# Mutating a nanobody against GrpE

The target is the nucleotide exchange factor GrpE from Acidobacteriota, possibly a single domain of it.

Target sequence: MSDAGEGLIDAESRIQERMEELERERSERSAGVLTDPEARRAVESLKLARKEFERQLSLTTHELRRRQLTEALAEVDRKLEEAMAKL

Starting nanobody sequence: QVQLVESGGGLVQAGGSLRLSCAASGYTSSIDSVGWYRQAPGKERELVAGIFLKYDITYYADSVKGRFTISRDNAKNTVYLQMNSLKPEDTAVYYCAADLEIGDDSDYWGQGTQVTVSS

In silico complex, binder last:
């Protein structure tokens, strides 16, 4: 009895979790529609760029490459500030 | 596997403009970034401007900010450097260089194009 009940409860719990996840995803998409969707995409893209550039900077010792990455990170930060102001 | 060819250099009076081109060929899908560098006689090669292609992030040395603009044409695999309000101090051989993803150093350099700004 408890094993069968646990199996059934687990299935319902997974369905409920999935439905809550879908509803959260719909709510997030609605918020994107209510805010500037281009700014939201820019923020996400810039965060990915920042993470990647920081990773590359931690790995390279070549002075010119480090200078490139430092300049790129400064620009990413400037663009992030600009894009986040539009949210 | 990647070849870079610069063009567009020349002689121009101070205050003038030039547009440099860096055309890439070969295995261009692996290029992470393209940078413009310059070297004047007796000086070290220095970074001028560049672009990280995946993220479309451009950057500029302080000495050229507001005067130079980098852009690209993906269909032609070409990166441009628009150089406005040129000064005699901008006189140098200009090089483009491509870095591949996860590289330590730039792997590919163009031959260079001379820019001469007369006062």
């Amino acid at each position: 009895m408890s094993d069968a009940g646990e199996g059934l409860i687990d299935a319902e719990s997974r369905i409920q979790e999935r439905m809550e996840e879908l509803e959260r995803e719909r709510s997030e998409r609605s918020a994107g529609v209510l805010t500037d969707p281009e700014a939201r995409r820019a923020v996400e893209s810039l965060k990915l760029a920042r993470k990647e550039f920081e990773r590359q900077l931690s790995l390279t010792t070549h002075e010119l490459r480090r200078r490139q990455l430092t300049e790129a990170l400064a620009e990413v930060d400037r663009k992030l500030e600009e894009a986040m102001a539009k949210l | 596997q990647v070849q870079l060819v610069e063009s567009g250099g020349g002689l121009v009076q101070a205050g003038g403009s030039l547009r440099l081109s860096c055309a890439a060929s070969g295995y261009t899908s692996s290029i992470d970034s393209v940078g413009w560098y310059r070297q004047a006689p007796g000086k070290e090669r220095e970074l001028v401007a560049g672009i990280f292609l995946k993220y479309d992030i451009t950057y500029y040395a302080d000495s050229v900010k507001g005067r130079f603009t980098i852009s690209r044409d993906n269909a032609k695999n070409t990166v441009y450097l628009q150089m406005n309000s040129l000064k005699p101090e901008d006189t140098a051989v200009y090089y483009c260089a491509a870095d591949l993803e996860i590289g330590d150093d730039s792997d590919y350099w163009g031959q260079g194009t001379q820019v001469t700004v007369s006062s």

All structures and outcomes here are computed predictions, untested by experiment.

## Step 1: Y59E

Checked in silico, Y59E looks like a downgrade from the starting design, which remains the baseline. The binder's Y59, in CDR2, lies against target Q68, E71 and A72 and hydrogen bonds to Q68. Glutamate keeps those neighbours but bonds to the A72 backbone instead. The pose shifts, and binder Y37 also loses its hydrogen bond to target Q68. A negative charge beside target E71 is a plausible cause.

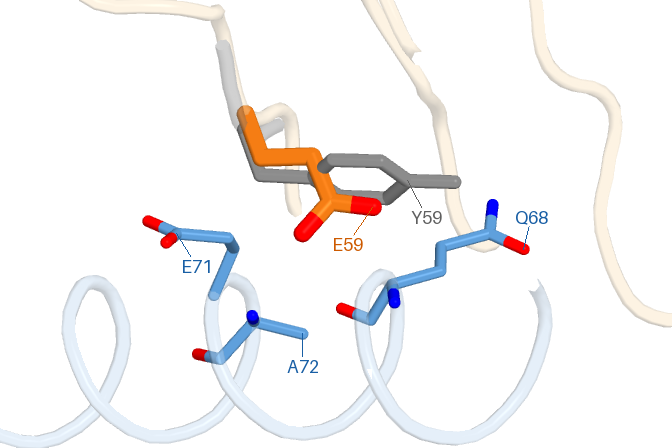
Y59E, with the old side chain in gray, the new one in orange, and target Q68, E71 and A72 in blue. Here and below, any dashes link polar atoms that lie close in one sampled model; some don't hold up in repeat predictions, and the text doesn't count them.

## Step 2: S33N

The predicted verdict on S33N is neutral for binding. In CDR1, the binder's S33 hydrogen bonds to target R65, whereas asparagine only grazes R65 and Q68. Elsewhere, binder L47 gains contact with target R67, while binder D62 comes near the like charge of target E71. These changes may offset one another, and S33 stays.

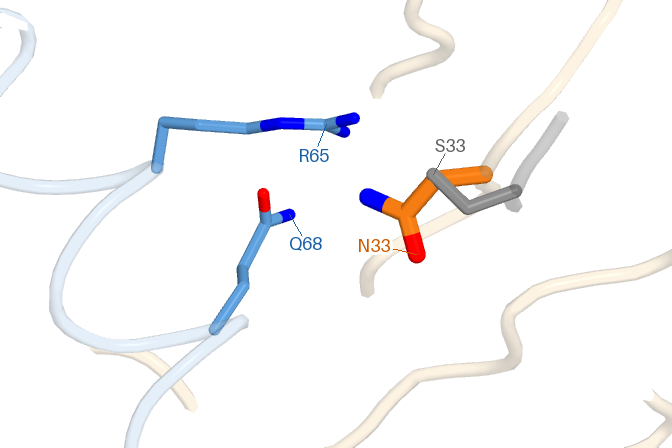
S33N beside target R65 and Q68.

## Step 3: D104T

Carrying D104T, the modelled complex appears about as stable as the baseline. Neither residue makes lasting contact with the target from this CDR3 position, which probably explains why removing the charge matters little. The hydrogen bond from binder Y37 to target Q68 disappears without evident cost. The baseline is unchanged.

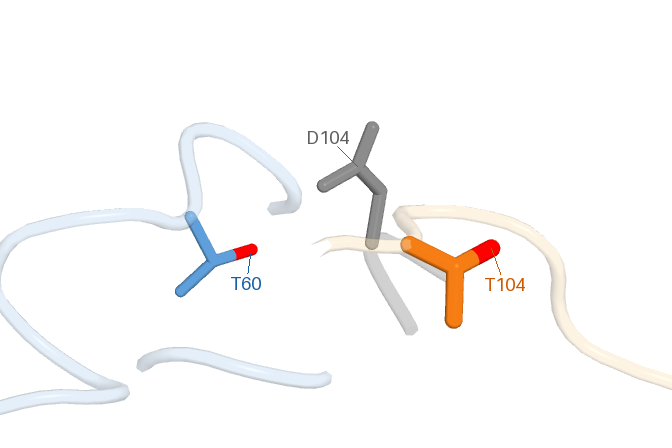
D104T, shown with target T60.

## Step 4: I57F

In silico, I57F looks like a weaker binder than the baseline. The binder's I57, in CDR2, rests against target F53, A72, E75 and V76, a largely hydrophobic patch. Phenylalanine keeps these contacts and also reaches target L46, but the pose shifts and binder K65 approaches the like charge of target R78. The ring may be too bulky to fit without moving the nanobody, and I57 is retained.

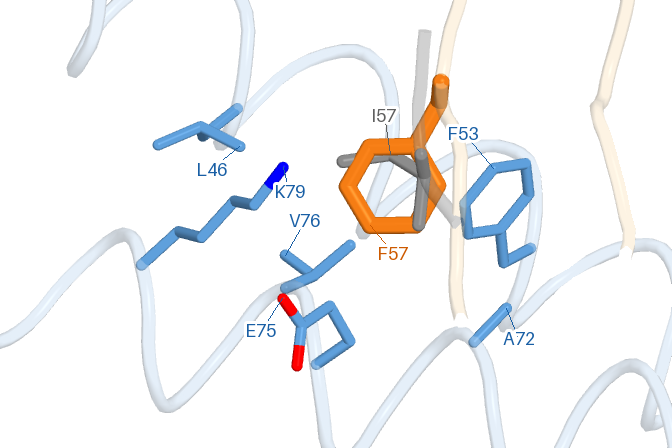
I57F among target L46, F53, A72, E75, V76 and K79.

## Step 5: Y59M

For Y59M, the computed verdict is stabilizing for binding, and this variant becomes the baseline. Methionine covers target Q68, E71 and A72 as tyrosine does, and binder L47 gains contact with target R67. The improvement comes even though binder positions 59 and 37 both lose their hydrogen bonds to target Q68. Set beside Y59E, this suggests that a flexible, uncharged side chain suits this stretch of helix better than a rigid ring or an acid.

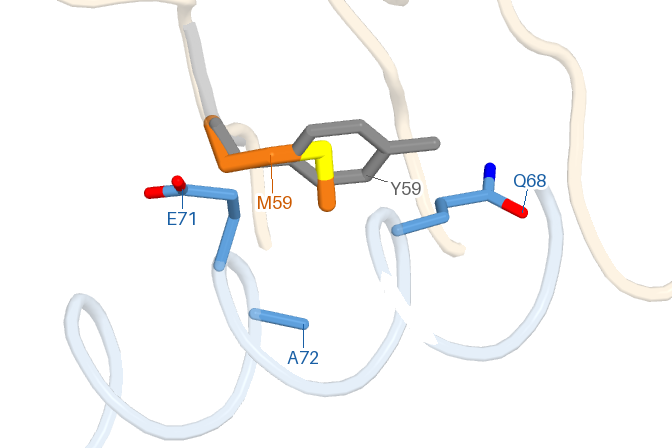
Y59M beside target Q68, E71 and A72.

## Step 6: G35Y/I57L

With G35Y/I57L, the predicted complex appears far less stable than the baseline, and neither mutation is kept. Beforehand, the binder's G35 in CDR1 just brushes target Q68, while binder I57 sits against target F53, A72, E75 and V76. The variant cannot be placed reliably on the target, so its contacts are unknown. Tyrosine may crowd the space that glycine leaves open, or leucine may fit the patch poorly; this step cannot separate the two.

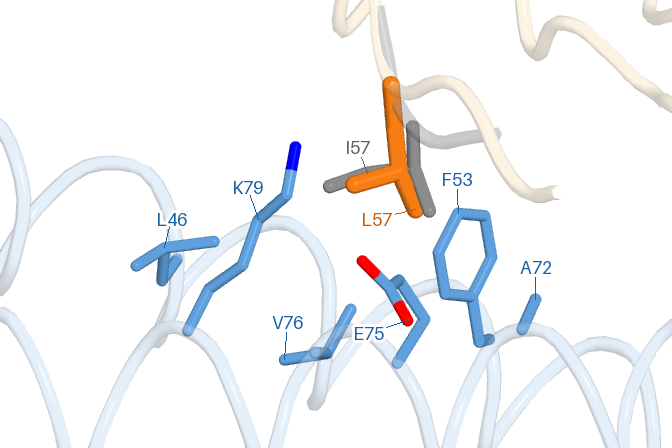
I57L, one mutation of the pair, with target L46, F53, A72, E75, V76 and K79.

## Step 7: F52I/Y55F

Checked computationally, F52I/Y55F looks like a large downgrade, and the baseline stands. Both positions belong to CDR2. Binder F52 nestles among target F53, R65, Q68, L69 and A72, and binder Y55 covers target L48, A49, E52 and F53. With a ring removed at one position and a hydroxyl at the other, no dependable binding pose emerges. Either loss could be responsible.

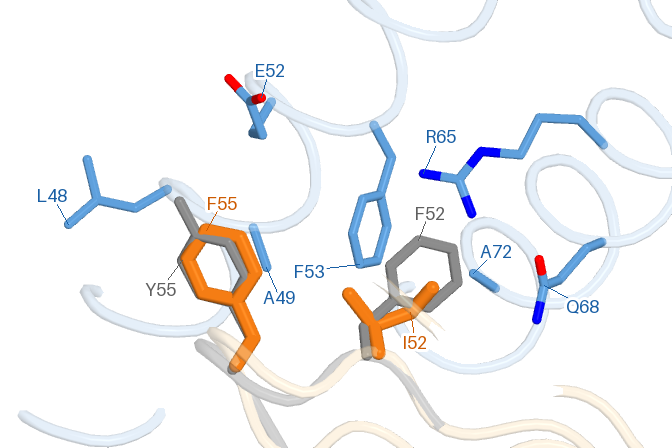
F52I/Y55F with target L48, A49, E52, F53, R65, Q68 and A72.

## Step 8: F52I

On its own, F52I is predicted to be strongly destabilizing for binding and is not kept. The nanobody's placement is again uncertain, so this mutation is enough to produce a large loss without Y55F. Isoleucine is hydrophobic too, which suggests that shape matters: its branched side chain may sit badly where the flat ring meets target F53, Q68 and L69.

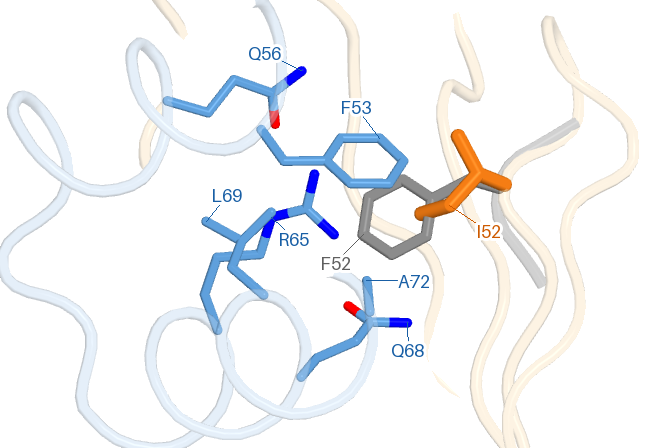
F52I with target F53, Q56, R65, Q68, L69 and A72.

## Step 9: L100I

Carrying L100I, the complex appears about as stable as the baseline in the prediction. The binder's L100, in CDR3, only skims target R65, and isoleucine has no persistent contact. There seems to be little packing here for a change in branching to affect. L100 stays in the baseline.

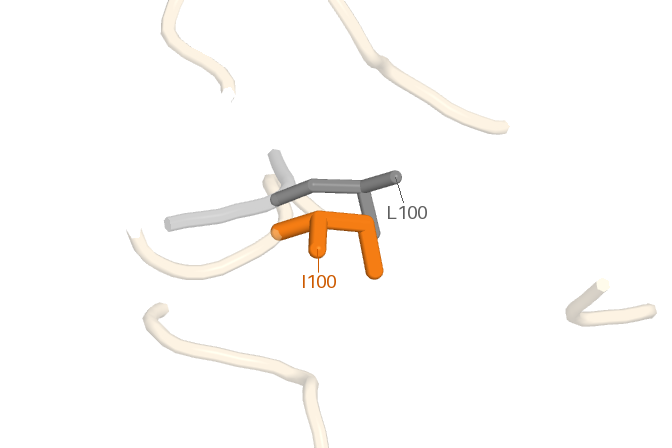
L100I, with no target residue close enough to draw.

## Step 10: D104F

In silico, D104F looks like a wash and is not carried forward. Like aspartate and threonine, phenylalanine finds no steady partner on the target. Acidic, small polar and aromatic residues all fare similarly, so binder position 104 probably lies outside the interface.

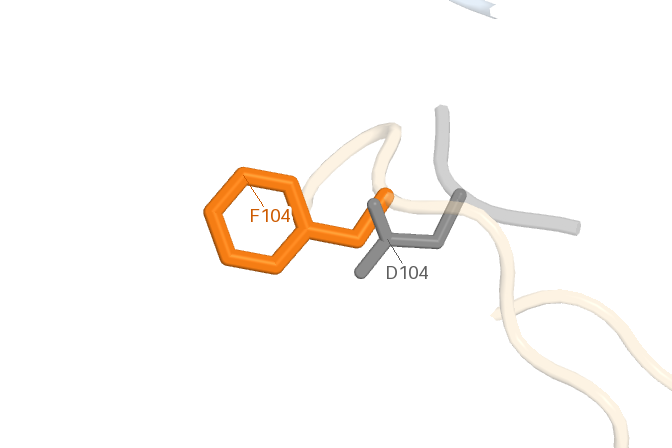
D104F, with no target residue near enough to show.

## Step 11: D99E

The computed verdict on D99E is neutral for binding. The binder's D99, in CDR3, lies against target R65 and forms a salt bridge with it. The longer glutamate keeps the contact but loses the bridge. A nearby negative charge may be sufficient, or the bridge may contribute little. D99 is retained.

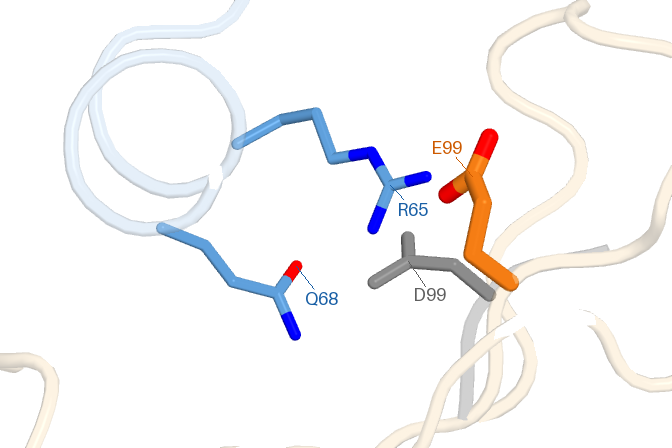
D99E beside target R65 and Q68.

## Step 12: Y55W/L100E

With Y55W/L100E, the modelled complex appears more stable than the baseline, and both mutations are carried forward. Binder W55 meets target L48, A49, E52 and F53, as tyrosine does, and binder E100 makes the same glancing contact with target R65 as leucine. The contacts alone therefore do not explain the gain. The larger indole may cover the hydrophobic surface more fully, and glutamate may be attracted to the arginine, but neither mutation can be credited separately.

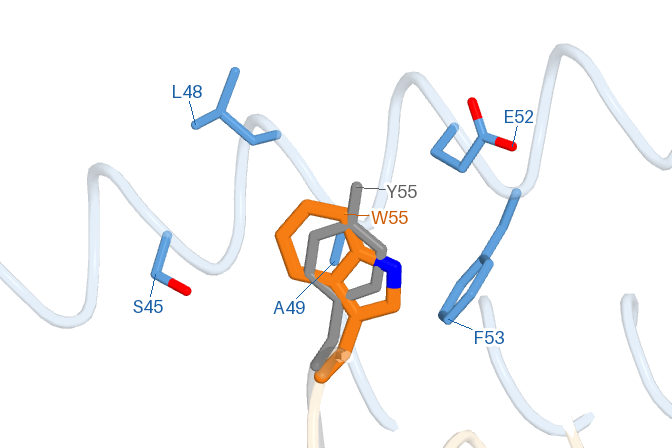
Y55W, one mutation of the pair, with target S45, L48, A49, E52 and F53.

## Step 13: G35R

Checked in silico, G35R looks like a severe downgrade, so G35 stays. Arginine presses against target Q68, which glycine hardly reaches. Meanwhile binder S33 loses the hydrogen bond it makes to Q68 in the current baseline, and binder L47 and D99 lose their packing against target R67 and R65, respectively. A bulky residue here probably pries the surfaces apart, an explanation that also fits G35Y/I57L.

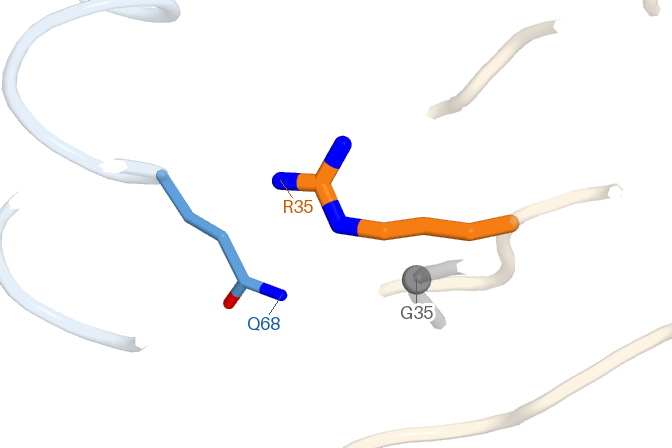
G35R next to target Q68.

## Step 14: F52Y

The prediction for F52Y is stabilizing for binding, and the mutation joins the baseline. Tyrosine preserves the ring's contacts with target F53, Q68, L69 and A72, gives up the one with R65, and adds a hydrogen bond to Q68. Binder Y37 regains its own bond to target Q68, while binder M59 no longer lies against that residue. The likely benefit is better hydrogen bonding around the glutamine with the aromatic packing largely intact.

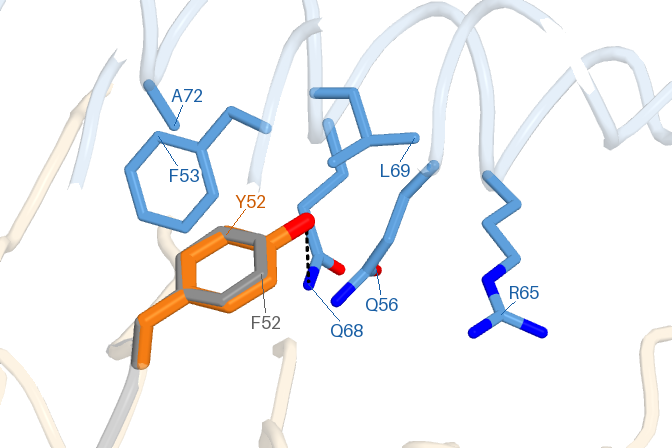
F52Y among target F53, Q56, R65, Q68, L69 and A72.

## Step 15: Y52W/D107A

Carrying Y52W/D107A, the computed complex appears much less stable than the baseline, and the pair is dropped. Tryptophan touches the same target residues as tyrosine but makes no hydrogen bond to Q68. In CDR3, the binder's D107 hydrogen bonds to target H62, whereas alanine has no regular contact. Binder S33 and Y37 also lose their bonds to target Q68, and binder L47 loses contact with target E71. The larger ring may disrupt the network around the glutamine, but its share of the loss cannot be separated from that of D107A.

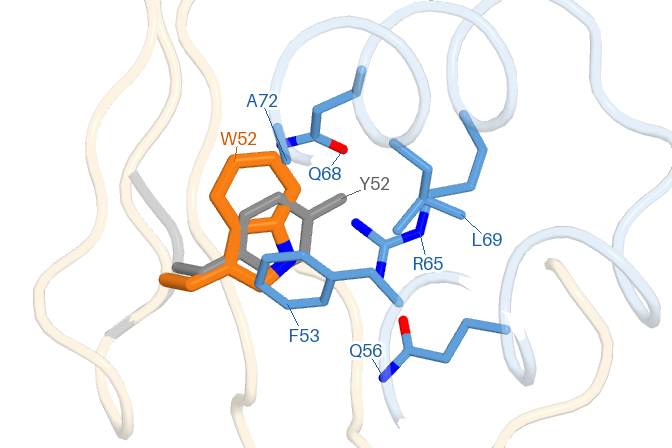
Y52W, one mutation of the pair, with target F53, Q56, R65, Q68, L69 and A72.

## Step 16: Y52Q

In silico, Y52Q looks like a downgrade and is not kept. Glutamine still hydrogen bonds to target Q68 and touches target F53, but the ring's packing against Q68, L69 and A72 is gone. Target Q68 gains a bond to the binder's V34 backbone and contact with binder M59, while losing its bond to binder Y37. Hydrogen bonding apparently cannot make up for the missing ring.

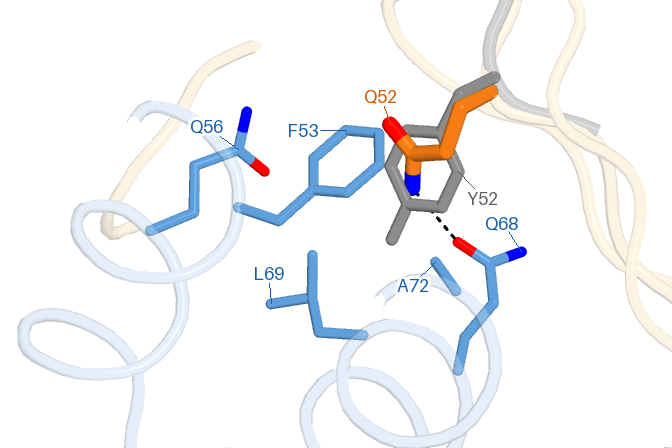
Y52Q with target F53, Q56, Q68, L69 and A72.

## Step 17: Y52S

For Y52S, the predicted verdict is destabilizing for binding, and Y52 stays. Serine retains only the contact with target F53. As with glutamine, binder V34 and M59 engage target Q68 while binder Y37 lets go, and here binder I57 also loses contact with target A72. The small side chain probably leaves the site underfilled. Both polar replacements cost less than F52I, though against a different baseline.

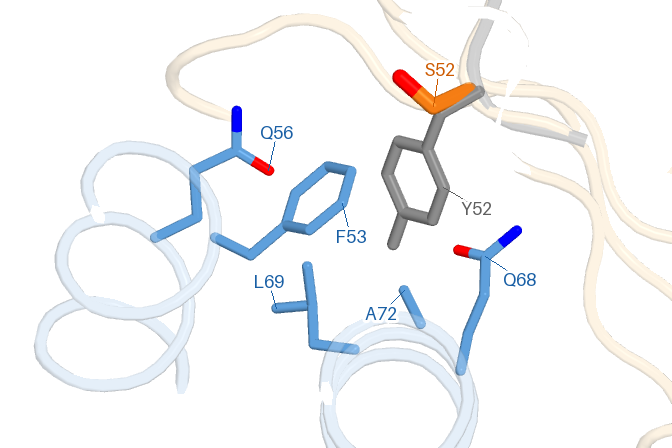
Y52S with target F53, Q56, Q68, L69 and A72.

## Step 18: W55L

With W55L, the modelled complex appears far less stable than the baseline, which keeps W55. The binder's tryptophan lies across target L48, A49 and F53, whereas the leucine variant yields no trustworthy pose. Since tyrosine and tryptophan both support a defined pose, this patch seems to need a broad aromatic face that leucine cannot supply.

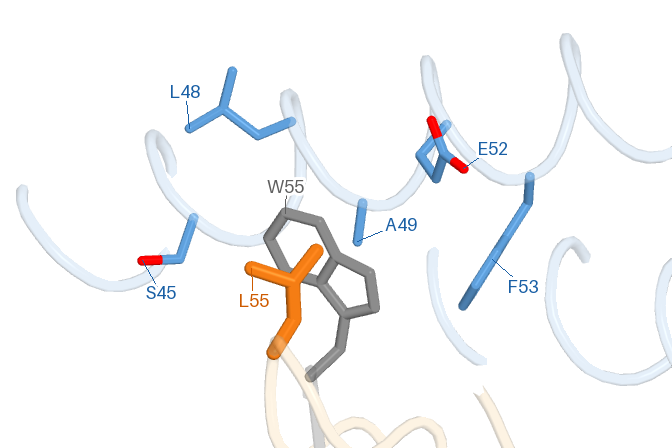
W55L with target S45, L48, A49, E52 and F53.

## The final design: F52Y/Y55W/Y59M/L100E

The best design overall is the baseline from step 14. It is predicted to bind far better than the starting nanobody, and its interface is modelled with confidence.

Final sequence: QVQLVESGGGLVQAGGSLRLSCAASGYTSSIDSVGWYRQAPGKERELVAGIYLKWDITMYADSVKGRFTISRDNAKNTVYLQMNSLKPEDTAVYYCAADEEIGDDSDYWGQGTQVTVSS

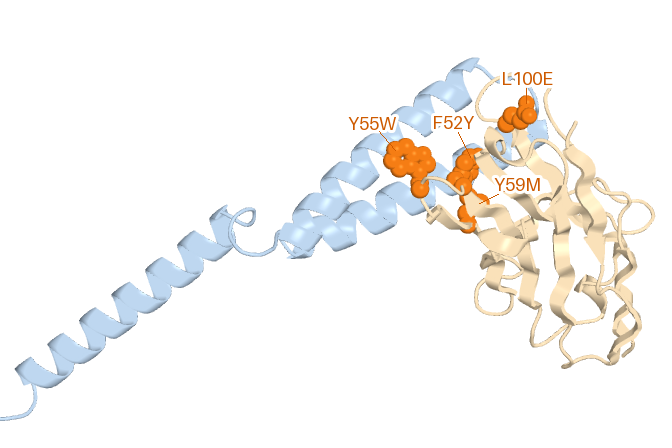
The whole final complex, with the target pale blue, the binder pale orange, and the side chains of F52Y/Y55W/Y59M/L100E as orange spheres.

## What this target wants from a binder

The predictions favor an interface built around CDR2, covering the helical surface formed by target L48, A49, F53, L69, A72 and V76. At binder position 52, tyrosine fares best, combining ring packing with a hydrogen bond to target Q68, which binder S33 and Y37 also engage. Binder position 55 appears to need a large aromatic, although tryptophan's gain is seen only together with L100E. Isoleucine is preferred to phenylalanine at binder position 57, and methionine to tyrosine or glutamate at 59.

In CDR3, binder D99 pairs with target R65 and binder D107 bonds to target H62, though neither interaction is shown to be essential. Conservative changes at binder positions 99 and 100 make little predicted difference, as do both replacements at 104.

The predictions argue against bulk at binder position 35, an acid at 59, and removing the ring at 52 or 55. They favor side chains that fit the hydrophobic surface closely while leaving room for hydrogen bonds around target Q68.